# Side-chain changes in a minibinder for 5-formyltetrahydrofolate cyclo-ligase

The target is 5-formyltetrahydrofolate cyclo-ligase from Mycoplasmoides.

Target sequence: MDKNALRKQILQKRMALSTIEKSHLDQKINQKLVAFLTPKPCIKTIALYEPIKNEVTFVDFFFEFLKINQIRAVYPKVISDTEIIFIDQETNTFEPNQIDCFLIPLVGFNKDNYRLGFGKGYYDRYLMQLTRQQPKIGIAYSFQKGDFLADPWDVQLDLIINDE

Starting binder: SNPERARELVEEYARVAKTPRQRSAGIIFTRAFAQEARETGDPEATGREMAELLAGMIERVRRDNQ

Predicted starting complex, target first:
Amino acid sequence: MDKNALRKQILQKRMALSTIEKSHLDQKINQKLVAFLTPKPCIKTIALYEPIKNEVTFVDFFFEFLKINQIRAVYPKVISDTEIIFIDQETNTFEPNQIDCFLIPLVGFNKDNYRLGFGKGYYDRYLMQLTRQQPKIGIAYSFQKGDFLADPWDVQLDLIINDE
Amino acid sequence: SNPERARELVEEYARVAKTPRQRSAGIIFTRAFAQEARETGDPEATGREMAELLAGMIERVRRDNQ
């Protein structure tokens, strides 16, 4: 299946989630996020995202965990056709190596932990700047897994956290 | 039952957790379990999922704290 057809198929399934189904899956994924962060005290600044098109949503207890443990959230901001930066809520810009972990949205992922995005390459270009082996974590529902070949320039994710 | 096993693992996790981050995770999981069980009306399935999460967490915490 070509990548465009796979994107459409996955997005249709994701948009079809009922509110109850989505809430259950999001809670399960957010519990796994807390579990992932718990043994990693060196993660003090984490890149999140603002959900679009029914992406996995971060829930209240996740933000409470970040607050209690003084973990700073930073969010992507598009600054050109090809570039993103990460900023906190006070609009301070963080350099790539000031961010300890990245939670990365996606449309699909394959068995080798490559992501299928919307085709702009923002994350692939940004993540190439990392030098500290910072965790690159894809956040997805399990049904977003698909069969596709990554391009040579695609960045491989370290882990996919999903509802399975 | 799965809810009973999940509660037993919450108690075991509390005994092994040493760091503030480890302890706060335990509190979060306990509240999330209770909330999910109420919302779904399926405490057996919720308990099974929580028990699986906690068992893995206990193993990792013990290794990290040794």

Every structure and every effect on binding described here comes from computation, not experiment.

## 1. P to I at position 20

P20, in the binder's second helix, only grazes target N69. Isoleucine is predicted to be neutral for binding. It brushes target I68 and N69, probably too lightly to matter, and proline stays.

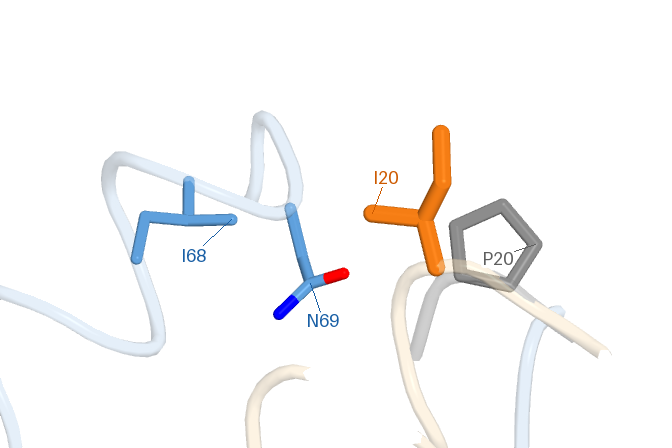
P to I at position 20, with the old side chain in gray, the new one in orange, and target I68 and N69 in blue. Here and below, any dashes link polar atoms that lie close in one sampled model; the description keeps to bonds found in a majority of the models.

## 2. A to S at position 32

Further along helix 2, A32 rests against target Q31 and F61. Serine makes the modelled binder far stickier, and this mutant becomes the parent sequence for subsequent changes. It keeps the F61 contact and hydrogen-bonds to Q31, suggesting that a small polar group suits this spot.

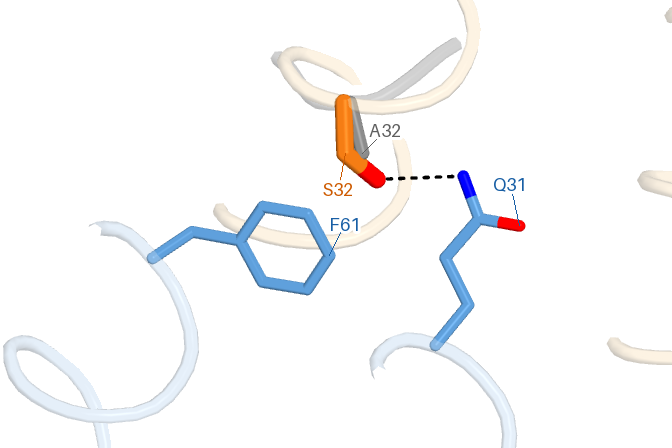
A to S at position 32, beside target Q31 and F61.

## 3. S to E at position 24

Binder S24 hydrogen-bonds to target N69. The glutamate mutant is expected to bind less avidly than the parent sequence. It loses that bond and, despite touching target I68, brings a negative charge near target E64. Either could explain the drop.

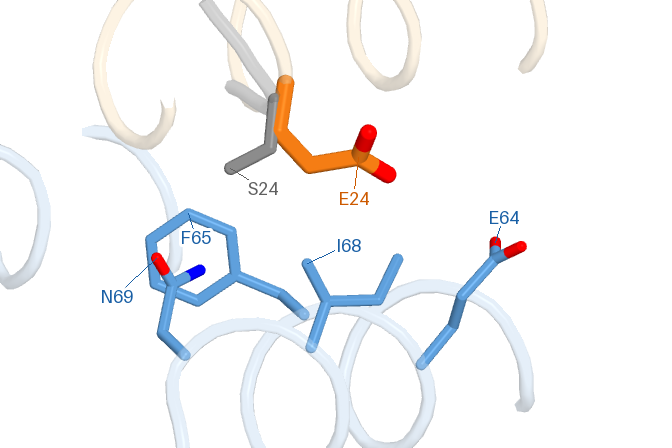
S to E at position 24, with target E64, F65, I68 and N69.

## 4. R to D at position 31

R31, on binder helix 2, forms a salt bridge with target E64. With aspartate, predicted binding is much weaker. The binder sits differently, with D31 meeting target K120 and hydrogen-bonding to target Y122. Reversing the charge probably makes the original placement unattractive.

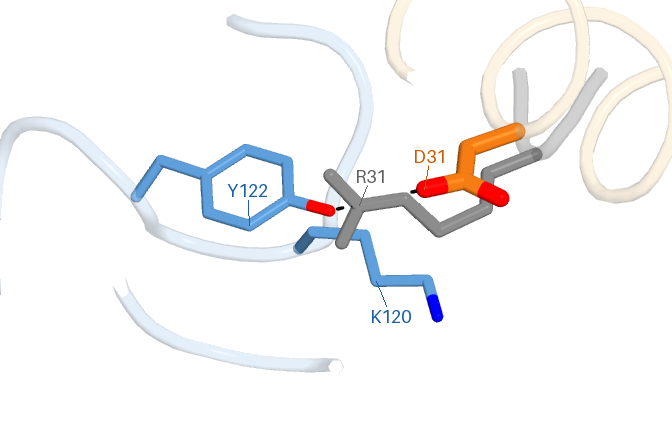
R to D at position 31, with target K120 and Y122 and the old binder overlaid on the new pose.

## 5. R to S at position 31

This time the arginine that pairs with target E64 gives way to an uncharged residue. The change is computed to be highly unfavorable. Serine finds no lasting partner, which suggests that losing the salt bridge is costly even without charge repulsion.

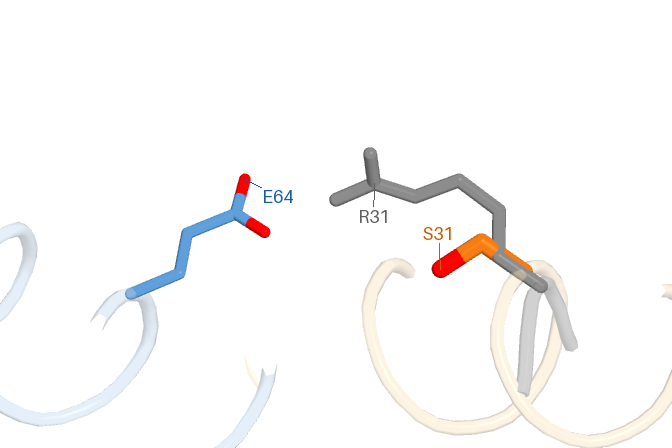
R to S at position 31, with target E64.

## 6. R to E at position 31

Glutamate, one carbon longer than aspartate, now replaces the partner of target E64. It leaves the modelled binder far less sticky. The binder again shifts, placing E31 against target K120. All three replacements point to a need for arginine's positive charge and reach, and R31 stays.

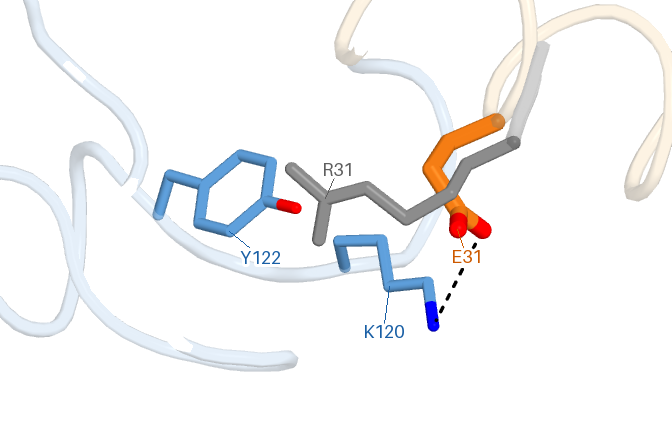
R to E at position 31, with target K120 and Y122 and the old binder overlaid on the new pose.

## 7. R to E at position 60

On binder helix 3, R60 leans on target P39, near the similarly charged target K40. The mutant is expected to bind about as well as the parent sequence and is not kept. Glutamate hardly reaches P39, so lost packing may offset the relief from repulsion.

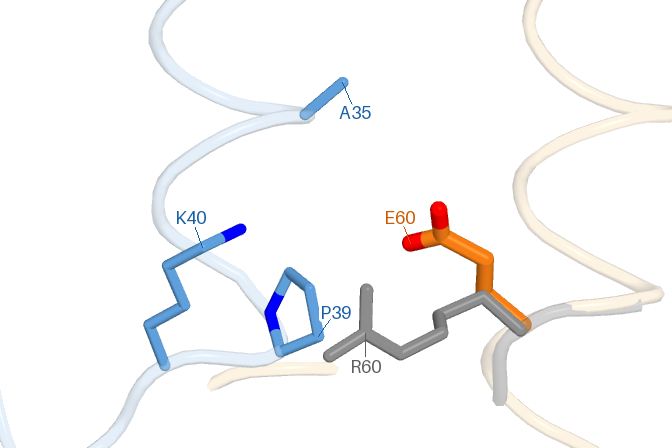
R to E at position 60, with target A35, P39 and K40.

## 8. A to G at position 37

Binder A37 lies in helix 2 and makes no persistent contact with the target. The glycine mutant is predicted to bind less strongly. Glycine makes none either, so direct contacts do not explain the loss. Its flexibility may destabilize the helix.

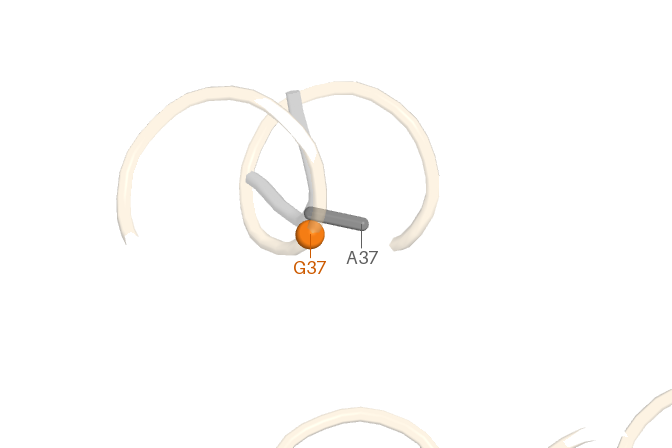
A to G at position 37, with no target residue near enough to show.

## 9. E to Q at position 36

Binder E36 hydrogen-bonds to target H24 and Q31. Glutamine is predicted to be favorable for binding and joins the parent sequence. It keeps only the Q31 bond, while binder I28 gains packing against target V34 and E64. The neutral amide may let helix 2 settle more snugly.

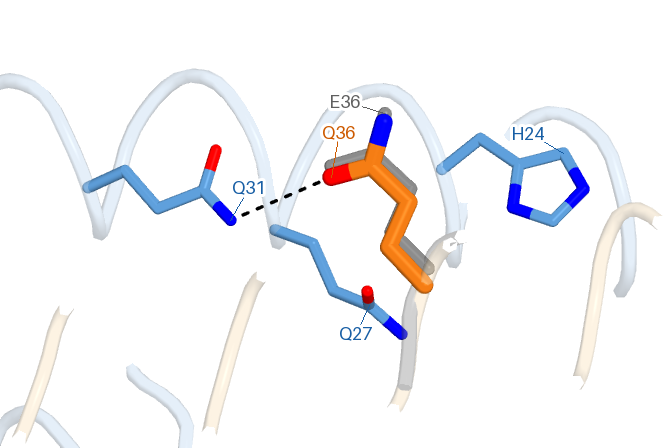
E to Q at position 36, with target H24, Q27 and Q31.

## 10. R to E at position 21

Binder R21 hydrogen-bonds to the backbone of target L37 and K40 and nestles among target T38, P41, F65, N69 and I71. Glutamate renders the modelled binder much less sticky. It retains only the N69 contact, and new contacts from binder R60 and D64 do not compensate. A likely reason is that glutamate cannot donate hydrogen bonds to backbone carbonyls as arginine does.

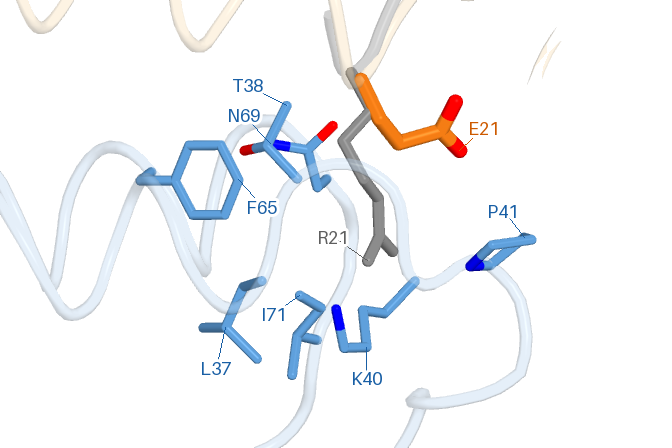
R to E at position 21, with target L37, T38, K40, P41, F65, N69 and I71.

## 11. F to L at position 29

Binder F29 lies against V34 and A35 on a target helix. The leucine mutant is expected to bind more avidly and becomes the parent sequence. L29 touches target Q31 and V34. Binder A25 now reaches target F65, binder L53 reaches target K32, and binder S32 gains a backbone hydrogen bond to target Q27. Although some other contacts disappear, the smaller side chain seems to allow a closer fit.

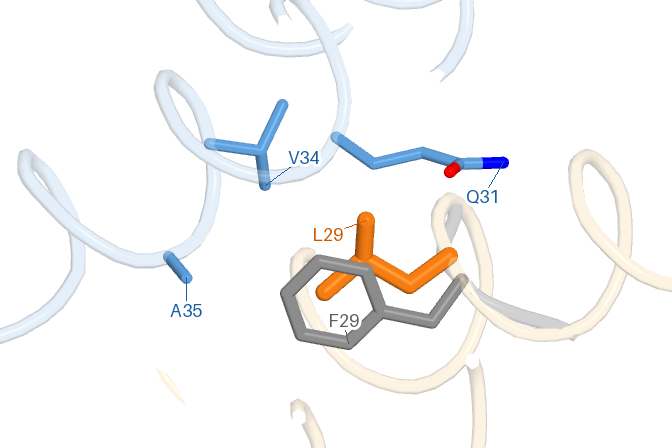
F to L at position 29, with target Q31, V34 and A35.

## 12. P to Y at position 20

Binder P20 still just skims target N69. With tyrosine, computed binding is far weaker. The ring makes no stable contact, and binder R21 loses its hold on target L37, T38 and K40, while binder R23 takes up the latter two. The bulky ring may unseat this end of the helix.

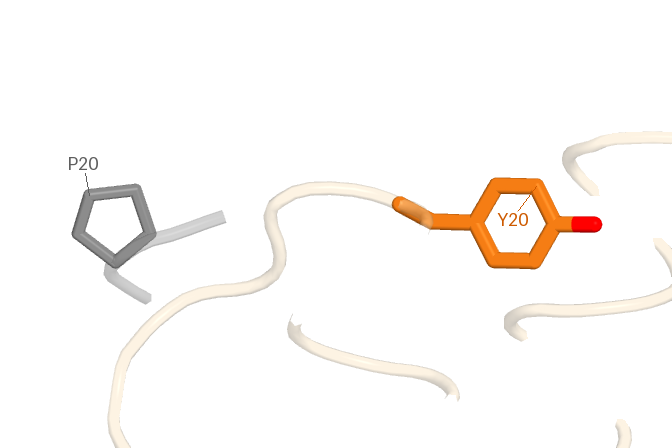
P to Y at position 20, with the old binder overlaid on the new pose and no target residue near enough to show.

## 13. Q to H at position 22

Binder Q22 rests on target T38. Histidine is predicted to be neutral for binding, so glutamine stays. The T38 contact fades while binder D64 picks up target P39, possibly an even trade.

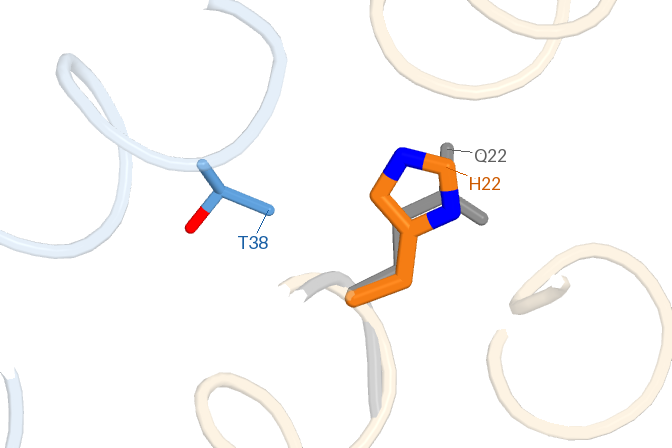
Q to H at position 22, beside target T38.

## 14. R to E at position 21, with L29 present

In the current parent sequence, R21 still grips the backbone of target L37 and K40. Glutamate again makes the modelled binder less sticky, though the drop is smaller than before. Only its contact with target N69 survives, supporting the idea that this site needs a hydrogen-bond donor.

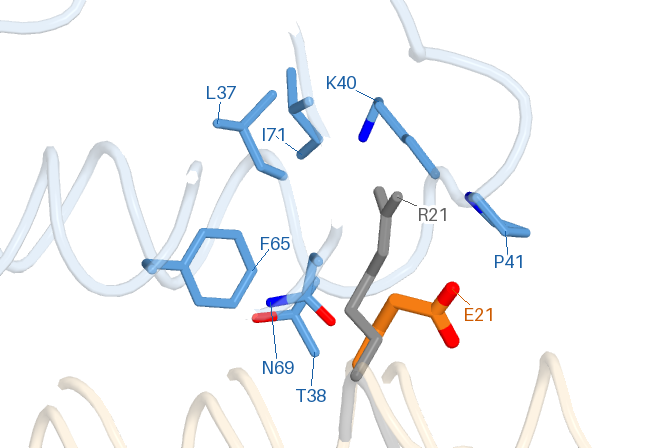
R to E at position 21, among target L37, T38, K40, P41, F65, N69 and I71.

## 15. S to V at position 32

Binder S32 hydrogen-bonds to target Q27 and Q31 and touches target F61. The valine mutant is expected to bind less avidly. It contacts the same residues without the hydrogen bonds. Like the alanine comparison, this suggests that serine's hydroxyl is worth more here than nonpolar packing.

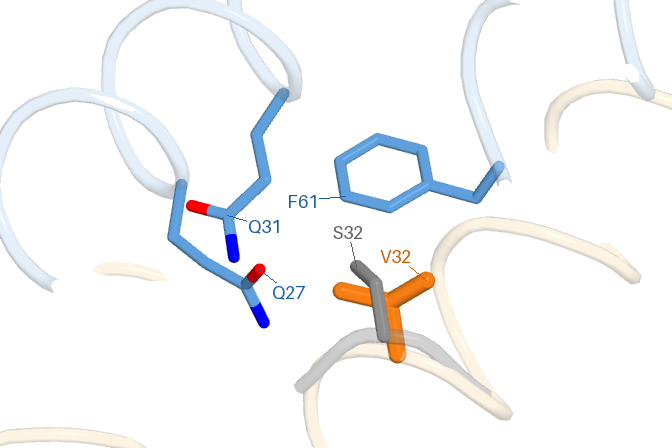
S to V at position 32, with target Q27, Q31 and F61.

## 16. F to L at position 33

F33, on binder helix 2, presses against target Q31. The leucine mutant is predicted to bind less strongly. It still touches Q31, but binder S32 loses its backbone bond to target Q27. The aromatic ring may help hold its neighbor in place.

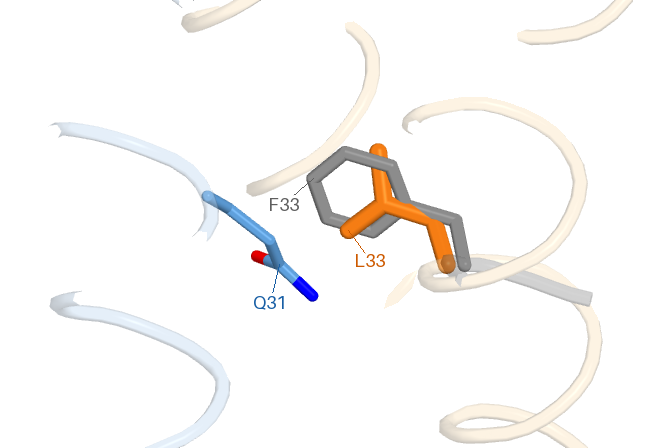
F to L at position 33, beside target Q31.

## 17. L to V at position 53

From binder helix 3, L53 spans target Q31, K32 and A35. Valine is computed to be highly unfavorable for binding. It merely grazes A35 and is probably too short to fill the gap between the helices.

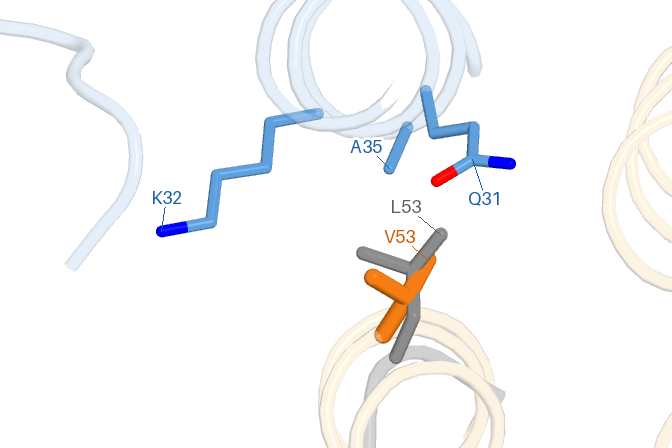
L to V at position 53, with target Q31, K32 and A35.

## 18. P to H at position 20

Histidine now replaces the proline that skims target N69. The modelled binder is about as sticky as before, and P20 stays. Histidine contacts N69 and hydrogen-bonds to the backbone of target I68, and binder R21 and S24 also gain contacts. Why these bring no benefit is unclear.

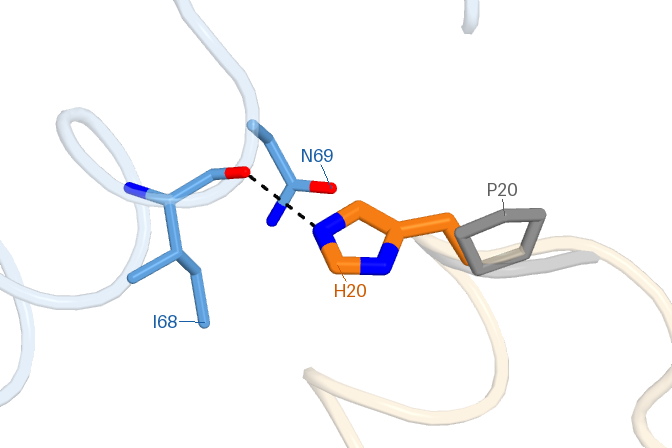
P to H at position 20, with target I68 and N69.

## 19. M to L at position 57

M57, on binder helix 3, covers target A35 and T38. The leucine mutant is expected to bind about as well as the parent sequence and is not kept. It covers the same residues, so either hydrophobic side chain appears adequate.

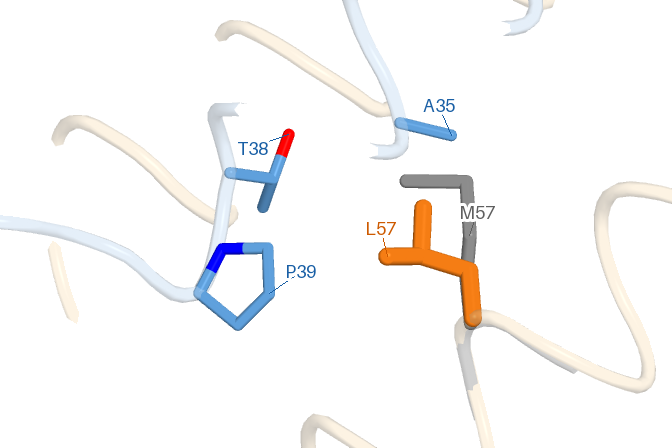
M to L at position 57, with target A35, T38 and P39.

## What this target wants from a binder

The best design is mutant 11, which combines A to S at position 32, E to Q at position 36 and F to L at position 29. It is predicted to bind far better than the starting binder, with a confidently modelled interface.

Final binder: SNPERARELVEEYARVAKTPRQRSAGIILTRSFAQQARETGDPEATGREMAELLAGMIERVRRDNQ

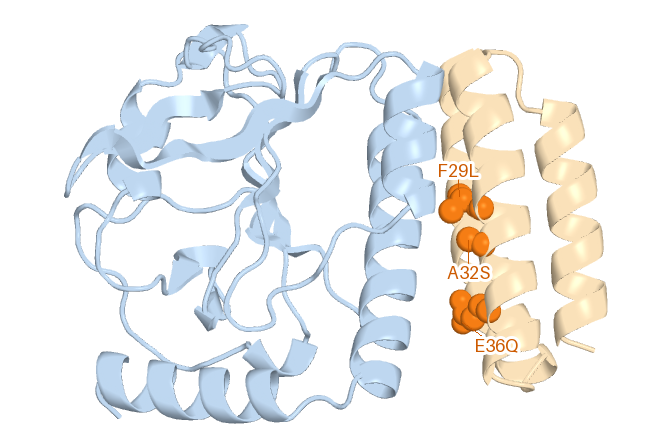
The final complex, with the target in pale blue, the binder in pale orange and the changed side chains as orange spheres.

The predictions favor two arginine anchors on binder helix 2: R21 for the backbone of target L37 and K40, and R31 for target E64. Around target Q31, they prefer a small hydrogen-bonding serine at binder position 32, a neutral glutamine at 36, leucine over phenylalanine at 29, and the reverse at 33. On helix 3, they call for leucine's reach at 53 and accept methionine or leucine at 57.

They disfavor acidic residues at binder positions 21, 24 and 31, serine at 31, valine at 32 or 53, and glycine at 37. Positions 22 and 60 tolerate the changes tried, while position 20 accepts isoleucine or histidine but not tyrosine.